The target is a copper-binding protein from Gammaproteobacteria, possibly a single domain of it.

Target sequence: MKKNFKIFSITLLVFLATFQAKAHHGYPQYNLGGEGMALHGKIVTYRISNPHSYMTLIVVDDAGEEEVWAIETTDTARGMRTKGFTPTTLQAGDEVTMMVAPALNGDRTAVFRSVELADGTILPASGQ

Starting minibinder: MPIEPSEVKTYDDMIALAEQHDPELADYIKKGDPNDPEHVDDAAWDLVENYGLPEEAKEKLSQ

Here is the predicted structure of the unmutated complex.
């Protein structure tokens, strides 16, 4: 119990950064090899941070029910800034289309790929 | 021994502030090279944006 909990409690994010030689590299709970998924929704939270950044969206499903999606990045804060993100790039209430790699188990969690802002700007820009 | 953001003056103070708020950030800072100016700047930037570190403290830490 203790050994397994310590491994998991260090975090999935740190696991990616330090686990270059093991089969547990990356984010195996997410469908990273698939076509991805578009989330059309409203930003609730947005935080550029280390080792990874986080966003939450409210998405209205086909039945009209609000779904909360938890999105994480694979980049560090500096990686996100290099891709054009600042602390104010997204703000609560912003309507966006976000491309993500969703969880394999059906949870409303995903890895961030890109976002289209209300003015039509897509981040990260092509080639990043 | 809580540290206030305005009291942060050293790399170890950055770690102490991060440990109070964000253990993952604290571990990230600890794993980097304290003599790498880009690492120090990145860590201080995060503390400014997320945990109240004054901008002038970041400037001094990044020297």
């Amino acid at each position: 119990m203790k050994k397994n909990f310590k491994i998991f409690s260090i975090t999935l994010l740190v696991f990616l950064a330090t686990f270059q030689a093991k089969a547990h590299h990356g984010y195996p709970q997410y469908n990273l090899g698939g076509e991805g998924m578009a989330l059309h929704g409203k930003i609730v939270t947005y935080r550029i941070s280390n080792p990874h950044s986080y966003m939450t969206l409210i998405v209205v499903d086909d039945a009209g029910e609000e779904e909360v999606w938890a999105i994480e990045t694979t980049d560090t804060a500096r990686g996100m800034r290099t891709k054009g993100f600042t602390p104010t790039t997204l703000q609560a209430g912003d309507e966006v289309t976000m491309m993500v790699a969703p969880a394999l188990n059906g949870d409303r969690t995903a890895v961030f790929r890109s976002v289209e802002l209300a003015d039509g700007t897509i981040l990260p820009a092509s080639g990043q | 021994m809580p540290i206030e953001p305005s009291e942060v003056k050293t790399y170890d103070d950055m770690i102490a502030l991060a440990e109070q708020h964000d253990p993952e950030l604290a571990d990230y800072i600890k794993k980097g090279d304290p003599n790498d100016p880009e690492h120090v700047d990145d860590a201080a930037w995060d503390l400014v944006e997320n945990y109240g570190l004054p901008e002038e403290a970041k400037e001094k830490l990044s020297q």

Nothing here has been assayed: all structures and effects on binding are a model's predictions.

Step 1 makes two swaps in the binder, p.Asp22Ser and p.Glu49Met. Asp22, in a loop, forms a salt bridge with target Arg47, and Glu49, in helix 3, rests against target Pro87. From what the model says, the pair likely diminishes binding. Met49 reaches target Ile48 as well as Pro87, but Ser22 has no lasting partner, so the lost bridge may outweigh the added packing. The starting sequence remains the working design.

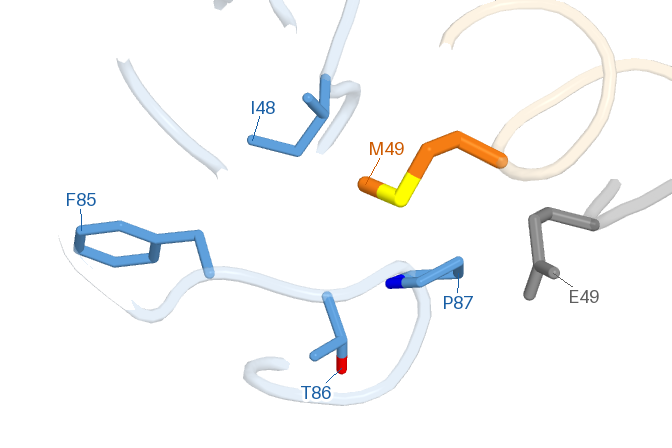
The p.Glu49Met swap, old side chain in gray and new in orange, with target Ile48, Phe85, Thr86 and Pro87 in blue. The close-ups each come from a single predicted structure, whose polar contacts are dashed; the description keeps to bonds found in a majority of the models.

Step 2 applies p.Glu49Phe alone, again replacing the glutamate beside target Pro87. The variant shows reduced predicted binding and is dropped. The ring touches target Ile48, Arg81, Phe85, Thr86 and Pro87, but the binder shifts: its Trp45 leaves target Ile48 and Pro87, and its Glu38 loses a salt bridge to target Arg78. This phenylalanine may compete with the tryptophan for one patch.

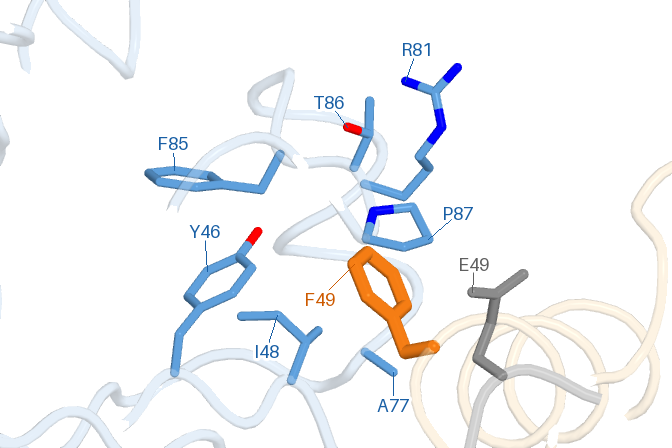
The p.Glu49Phe swap among target residues including Ile48, Arg81, Phe85 and Pro87.

Step 3 pairs p.Lys31Glu with p.Glu38Asp. Lys31, in helix 2, has no stable target contact, while Glu38, in helix 3, lies against target Arg78 and pairs with its charge. With these swaps, the modelled association seems to improve, and both enter the working design. Asp38 keeps the same interactions and Glu31 gains none, so the contacts explain neither the gain nor which swap supplies it.

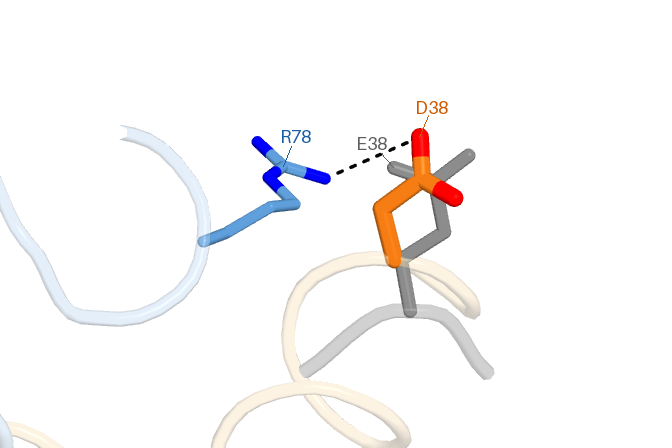
The p.Glu38Asp swap beside target Arg78.

Step 4 tries p.Glu49Tyr at the contact with target Pro87. Should the binder carry it, its affinity is expected to hold roughly steady, and Glu49 stays. Tyr49 touches only that proline, as the glutamate does. Unlike phenylalanine, it takes no contacts from binder Trp45, which may be why it is tolerated.

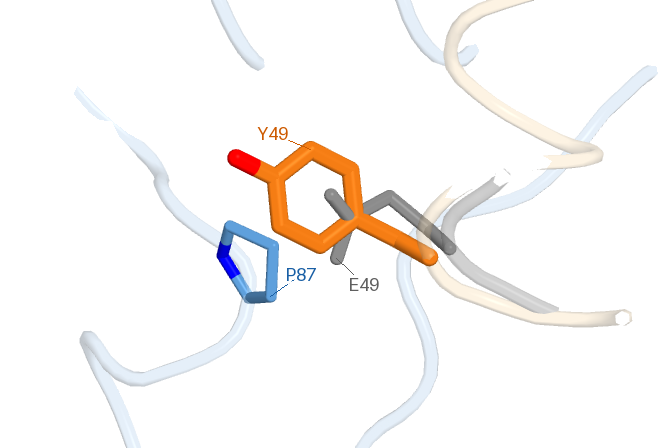
The p.Glu49Tyr swap beside target Pro87.

Step 5 alters helix 2 with p.Glu24Ala and p.Tyr28Phe. Glu24 grazes target Pro51 and Tyr54, and Tyr28 lies on target Asn50, Pro51 and Thr76. For this pair, predicted binding is higher, and both swaps are kept. Phe28 holds the same contacts and Ala24 still grazes the proline. Binder Asp41 gains a salt bridge to target Arg81, and binder Asp42 adds hydrogen bonds to target Asn50 and Thr76. Trimming one or both side chains may let helix 3 seat better.

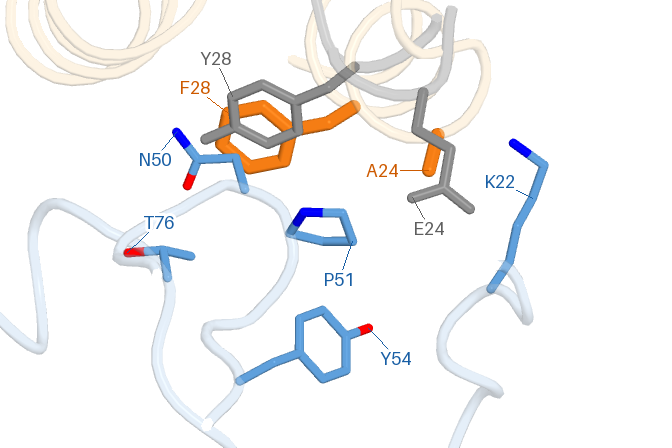
The p.Tyr28Phe and p.Glu24Ala swaps with target Lys22, Asn50, Pro51, Tyr54 and Thr76.

Step 6 introduces p.Asp38Tyr, replacing the acid paired with target Arg78. The variant shows greatly reduced binding in the model and is set aside. It cannot be placed reliably on the target, so its contacts are unknown. A bulky, neutral ring is probably a poor substitute for a carboxylate beside this arginine.

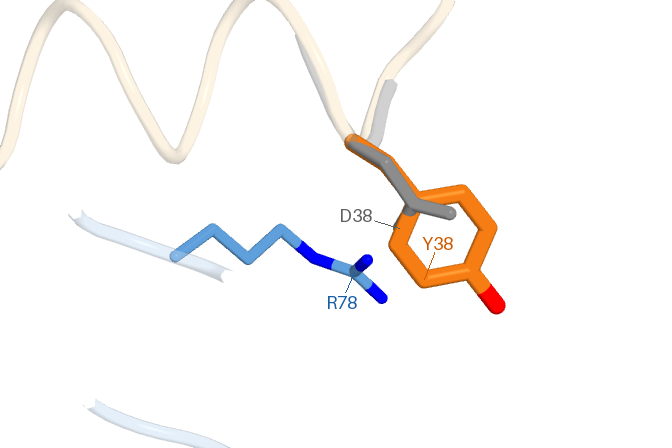
The p.Asp38Tyr variant laid onto the working design's pose, with target Arg78.

Step 7 combines p.Pro23Val and p.Asp38Ser. Pro23, in helix 2, makes no persistent contact, and Asp38 bridges to target Arg78. With both, the predicted association seems to deteriorate sharply, and neither is kept. Neither new residue engages the target steadily, and binder Asp42 and Asp46 lose some contact with target Asn50 and Ser49, respectively. The missing charge is a plausible cause, though replacing the proline may contribute.

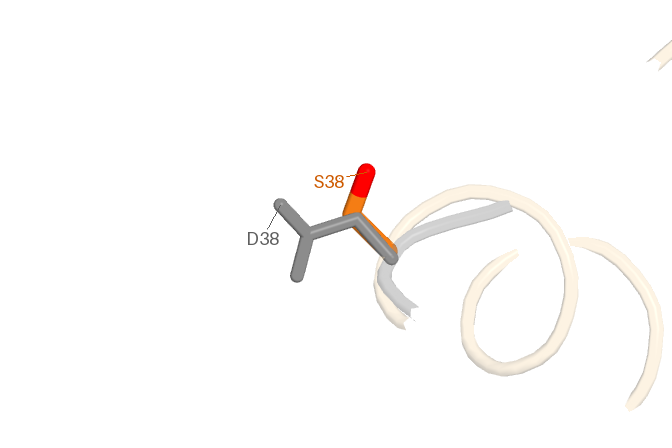
The p.Asp38Ser swap, with the old binder laid onto the new pose and no target residue near enough to draw.

Step 8 makes p.Asn50Gln in helix 3. The binder's Asn50 leans on target Arg47 and hydrogen-bonds to the backbone of target Ile48. Should the binder carry this swap, its affinity is predicted to fall steeply, so the asparagine stays. No trustworthy bound arrangement emerges. Glutamine keeps the amide, but its extra methylene may put that group out of register with the target backbone.

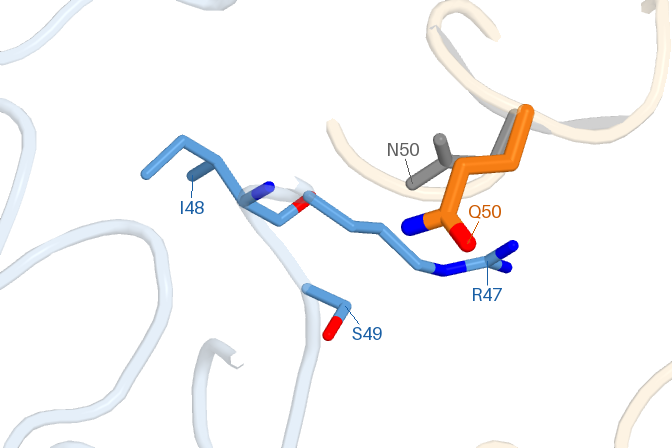
The p.Asn50Gln variant overlaid on the working design's pose, with target Arg47, Ile48 and Ser49.

Step 9 joins p.Ala24Ser to p.Asn50Asp. Ala24 brushes target Pro51, and binder Asn50 bonds to the target's Ile48 backbone. For these swaps, computed binding is far lower, and both are discarded. The model settles on no clear complex. Aspartate matches asparagine in size but lacks its hydrogen-bond donor, which may matter here, although the serine's share is unknown.

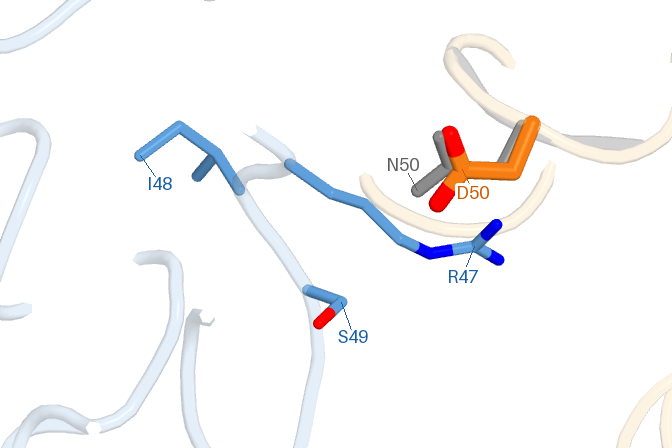
The p.Asn50Asp swap overlaid on the working design's pose, with target Arg47, Ile48 and Ser49.

Step 10 tests p.Asp22Ser with p.Leu25Val. Asp22 pairs with target Arg47, and Leu25, in helix 2, just reaches target Asn50. From what the model says, the combination likely diminishes binding a great deal, so the working design stands. Val25 keeps the faint contact, but the salt bridge is gone, and a new hydrogen bond from binder Asn50 to target Arg47 apparently does not compensate. As in step 1, Ser22 is suspect without being isolated; valine also suits helices less than leucine does.

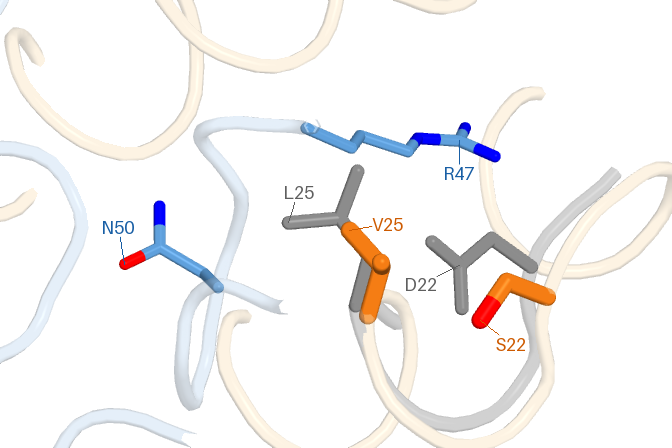
The p.Asp22Ser and p.Leu25Val swaps with target Arg47 and Asn50.

Step 11 changes two acids in helix 3 through p.Asp42Glu and p.Glu49Asp. Asp42 hydrogen-bonds to target Asn50, Thr76 and the Arg78 backbone, while Glu49 meets target Pro87. The variant shows much weaker predicted binding and is not retained. Its position on the target is uncertain. Charge is conserved, which points to side-chain length, perhaps in the close network around binder position 42.

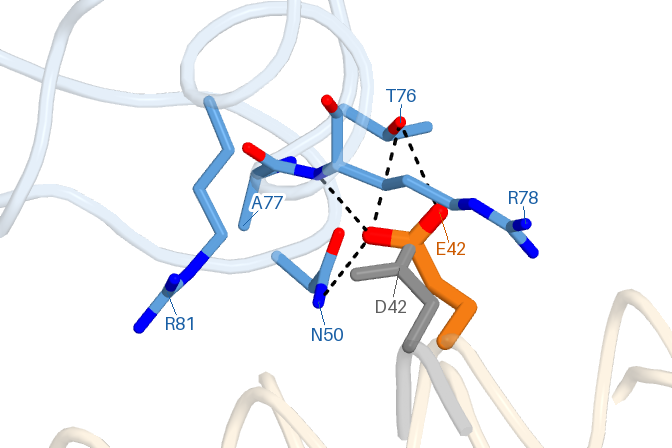
The p.Asp42Glu swap with target Asn50, Thr76, Ala77, Arg78 and Arg81.

Step 12 applies p.Asp38Trp and p.Trp45Asp. Asp38 pairs with target Arg78, and Trp45, in helix 3, covers target Ile48, Ala77, Arg81 and Pro87. With this exchange, the modelled association seems to deteriorate severely, and it is rejected. There is no dependable complex to inspect. Removing a salt bridge and putting a small acid on a largely nonpolar patch could each be costly.

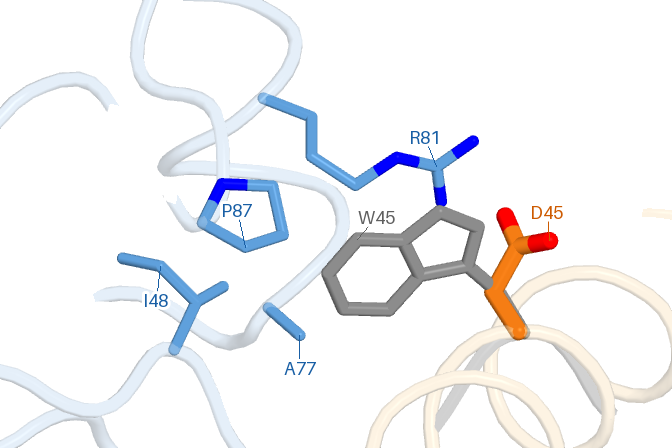
The p.Trp45Asp swap laid onto the working design's pose, with target Ile48, Ala77, Arg81 and Pro87.

Step 13 brings in p.Phe28Gln and p.Asp46Asn. Phe28 sits on target Asn50, Pro51 and Thr76. Asp46, in helix 3, touches target Ser49 and hydrogen-bonds to both the backbone and side chain of target Asn50. Should the binder carry both, its computed affinity will plunge, so neither goes forward. The binding geometry is unresolved. The loss may come from the missing ring, from trading an acceptor oxygen for a donor group, or from both.

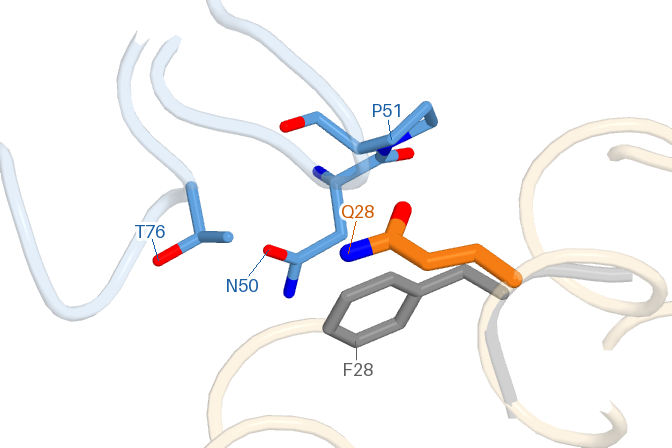
The p.Phe28Gln swap laid onto the working design's pose, with target Asn50, Pro51 and Thr76.

Step 14 makes p.Tyr51Glu in helix 3, where the tyrosine hydrogen-bonds to target Arg47. According to the model, this likely diminishes binding drastically, and Tyr51 stays. No convincing placement is found. Although glutamate could pair with arginine, it may lack the reach or bulk needed here, and it adds charge to an already acidic face.

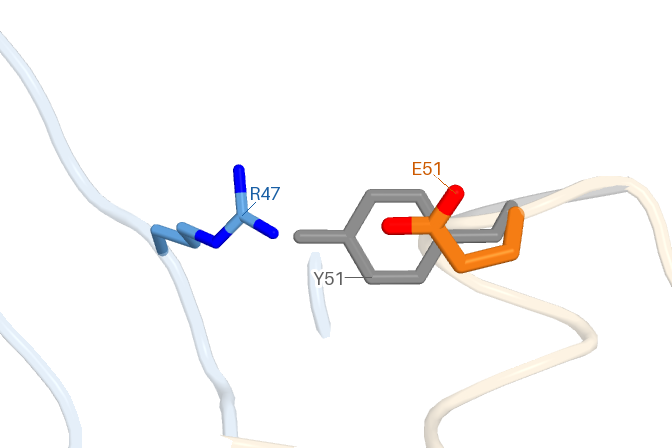
The p.Tyr51Glu variant overlaid on the working design's pose, with target Arg47.

Step 15 combines p.Asp38Glu and p.Glu49Phe, at the contacts with target Arg78 and Pro87. The variant shows far poorer predicted binding and is dropped. Its contacts cannot be assigned with confidence. The direction agrees with steps 2 and 3, since it repeats the phenylalanine and undoes half of a favorable pair, but the size of the loss is unexplained.

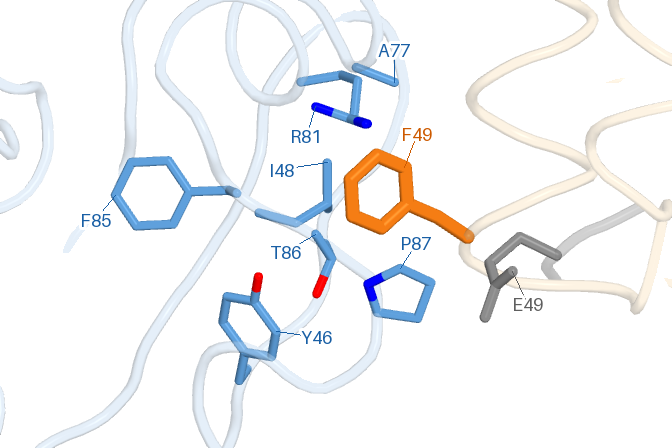
The p.Glu49Phe swap among target residues including Ile48, Arg81, Phe85 and Pro87.

Step 16 tries p.His21Leu in helix 1, where the histidine has no sustained contact with the target. For this swap, predicted binding is higher, and it joins the working design. Leu21 has no such contact either, so the interface offers no explanation. Leucine favors helices and might steady the binder's own fold.

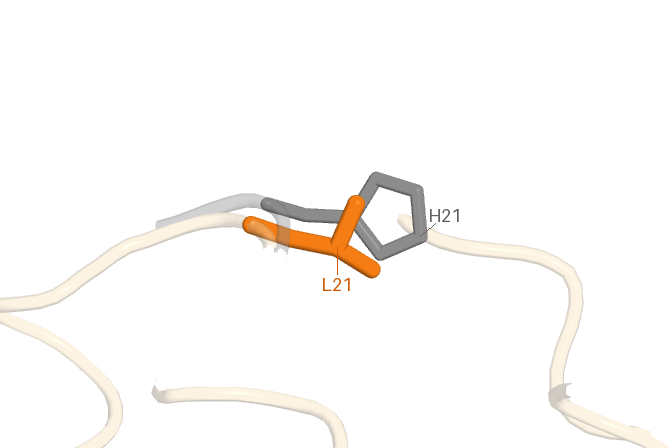
The p.His21Leu swap, with no target residue near enough to draw.

Step 17 pairs p.Val48Lys in helix 3 with p.Ser62Thr in helix 4. Neither original residue touches the target consistently. From what the model says, the swaps likely have little effect on binding, and they are not adopted. The new side chains also find no steady partner, which probably accounts for the tolerance.

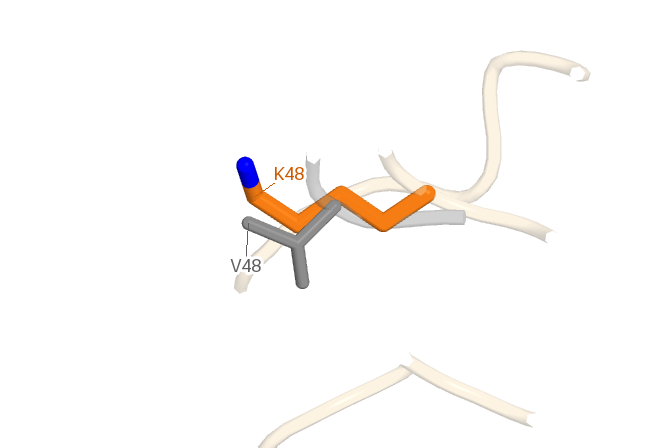
The p.Val48Lys swap, with no target residue close enough to show.

The best design overall carries p.His21Leu, p.Glu24Ala, p.Tyr28Phe, p.Lys31Glu and p.Glu38Asp. It is predicted to bind far better than the start, with a confidently modelled interface.

Final sequence: MPIEPSEVKTYDDMIALAEQLDPALADFIKEGDPNDPDHVDDAAWDLVENYGLPEEAKEKLSQ

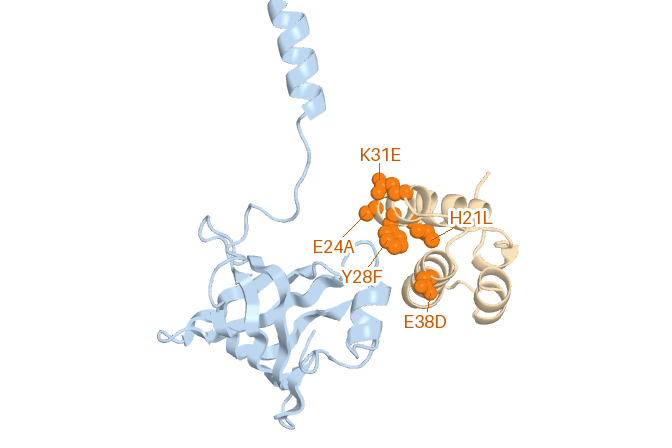
The whole final complex, target in pale blue and binder in pale orange, with side chains that differ from the start as orange spheres.

Against this target, the predictions favor an acidic helix 3 supported by aromatic packing. Binder Asp38 and Asp41 pair with target Arg78 and Arg81. Binder Trp45 covers the patch around target Ile48 and Pro87, while binder Phe28 lies on target Asn50, Pro51 and Thr76. Short polar side chains, the binder's Asp42, Asp46 and Asn50, hydrogen-bond to the target loop running from Ile48 to Asn50. Binder Asp22 and Tyr51, which meet target Arg47 in earlier designs, also appear worth keeping.

The predictions disfavor removing the acid at binder position 38, lengthening binder Asn50, and placing glutamate at 51 or phenylalanine at 49, although tyrosine at 49 is tolerated. They also argue against giving up the binder's rings at 28 and 45 or altering its aspartates at 22, 42 and 46, though that evidence comes only from paired swaps. Outside the direct contacts, they favor leucine at binder position 21.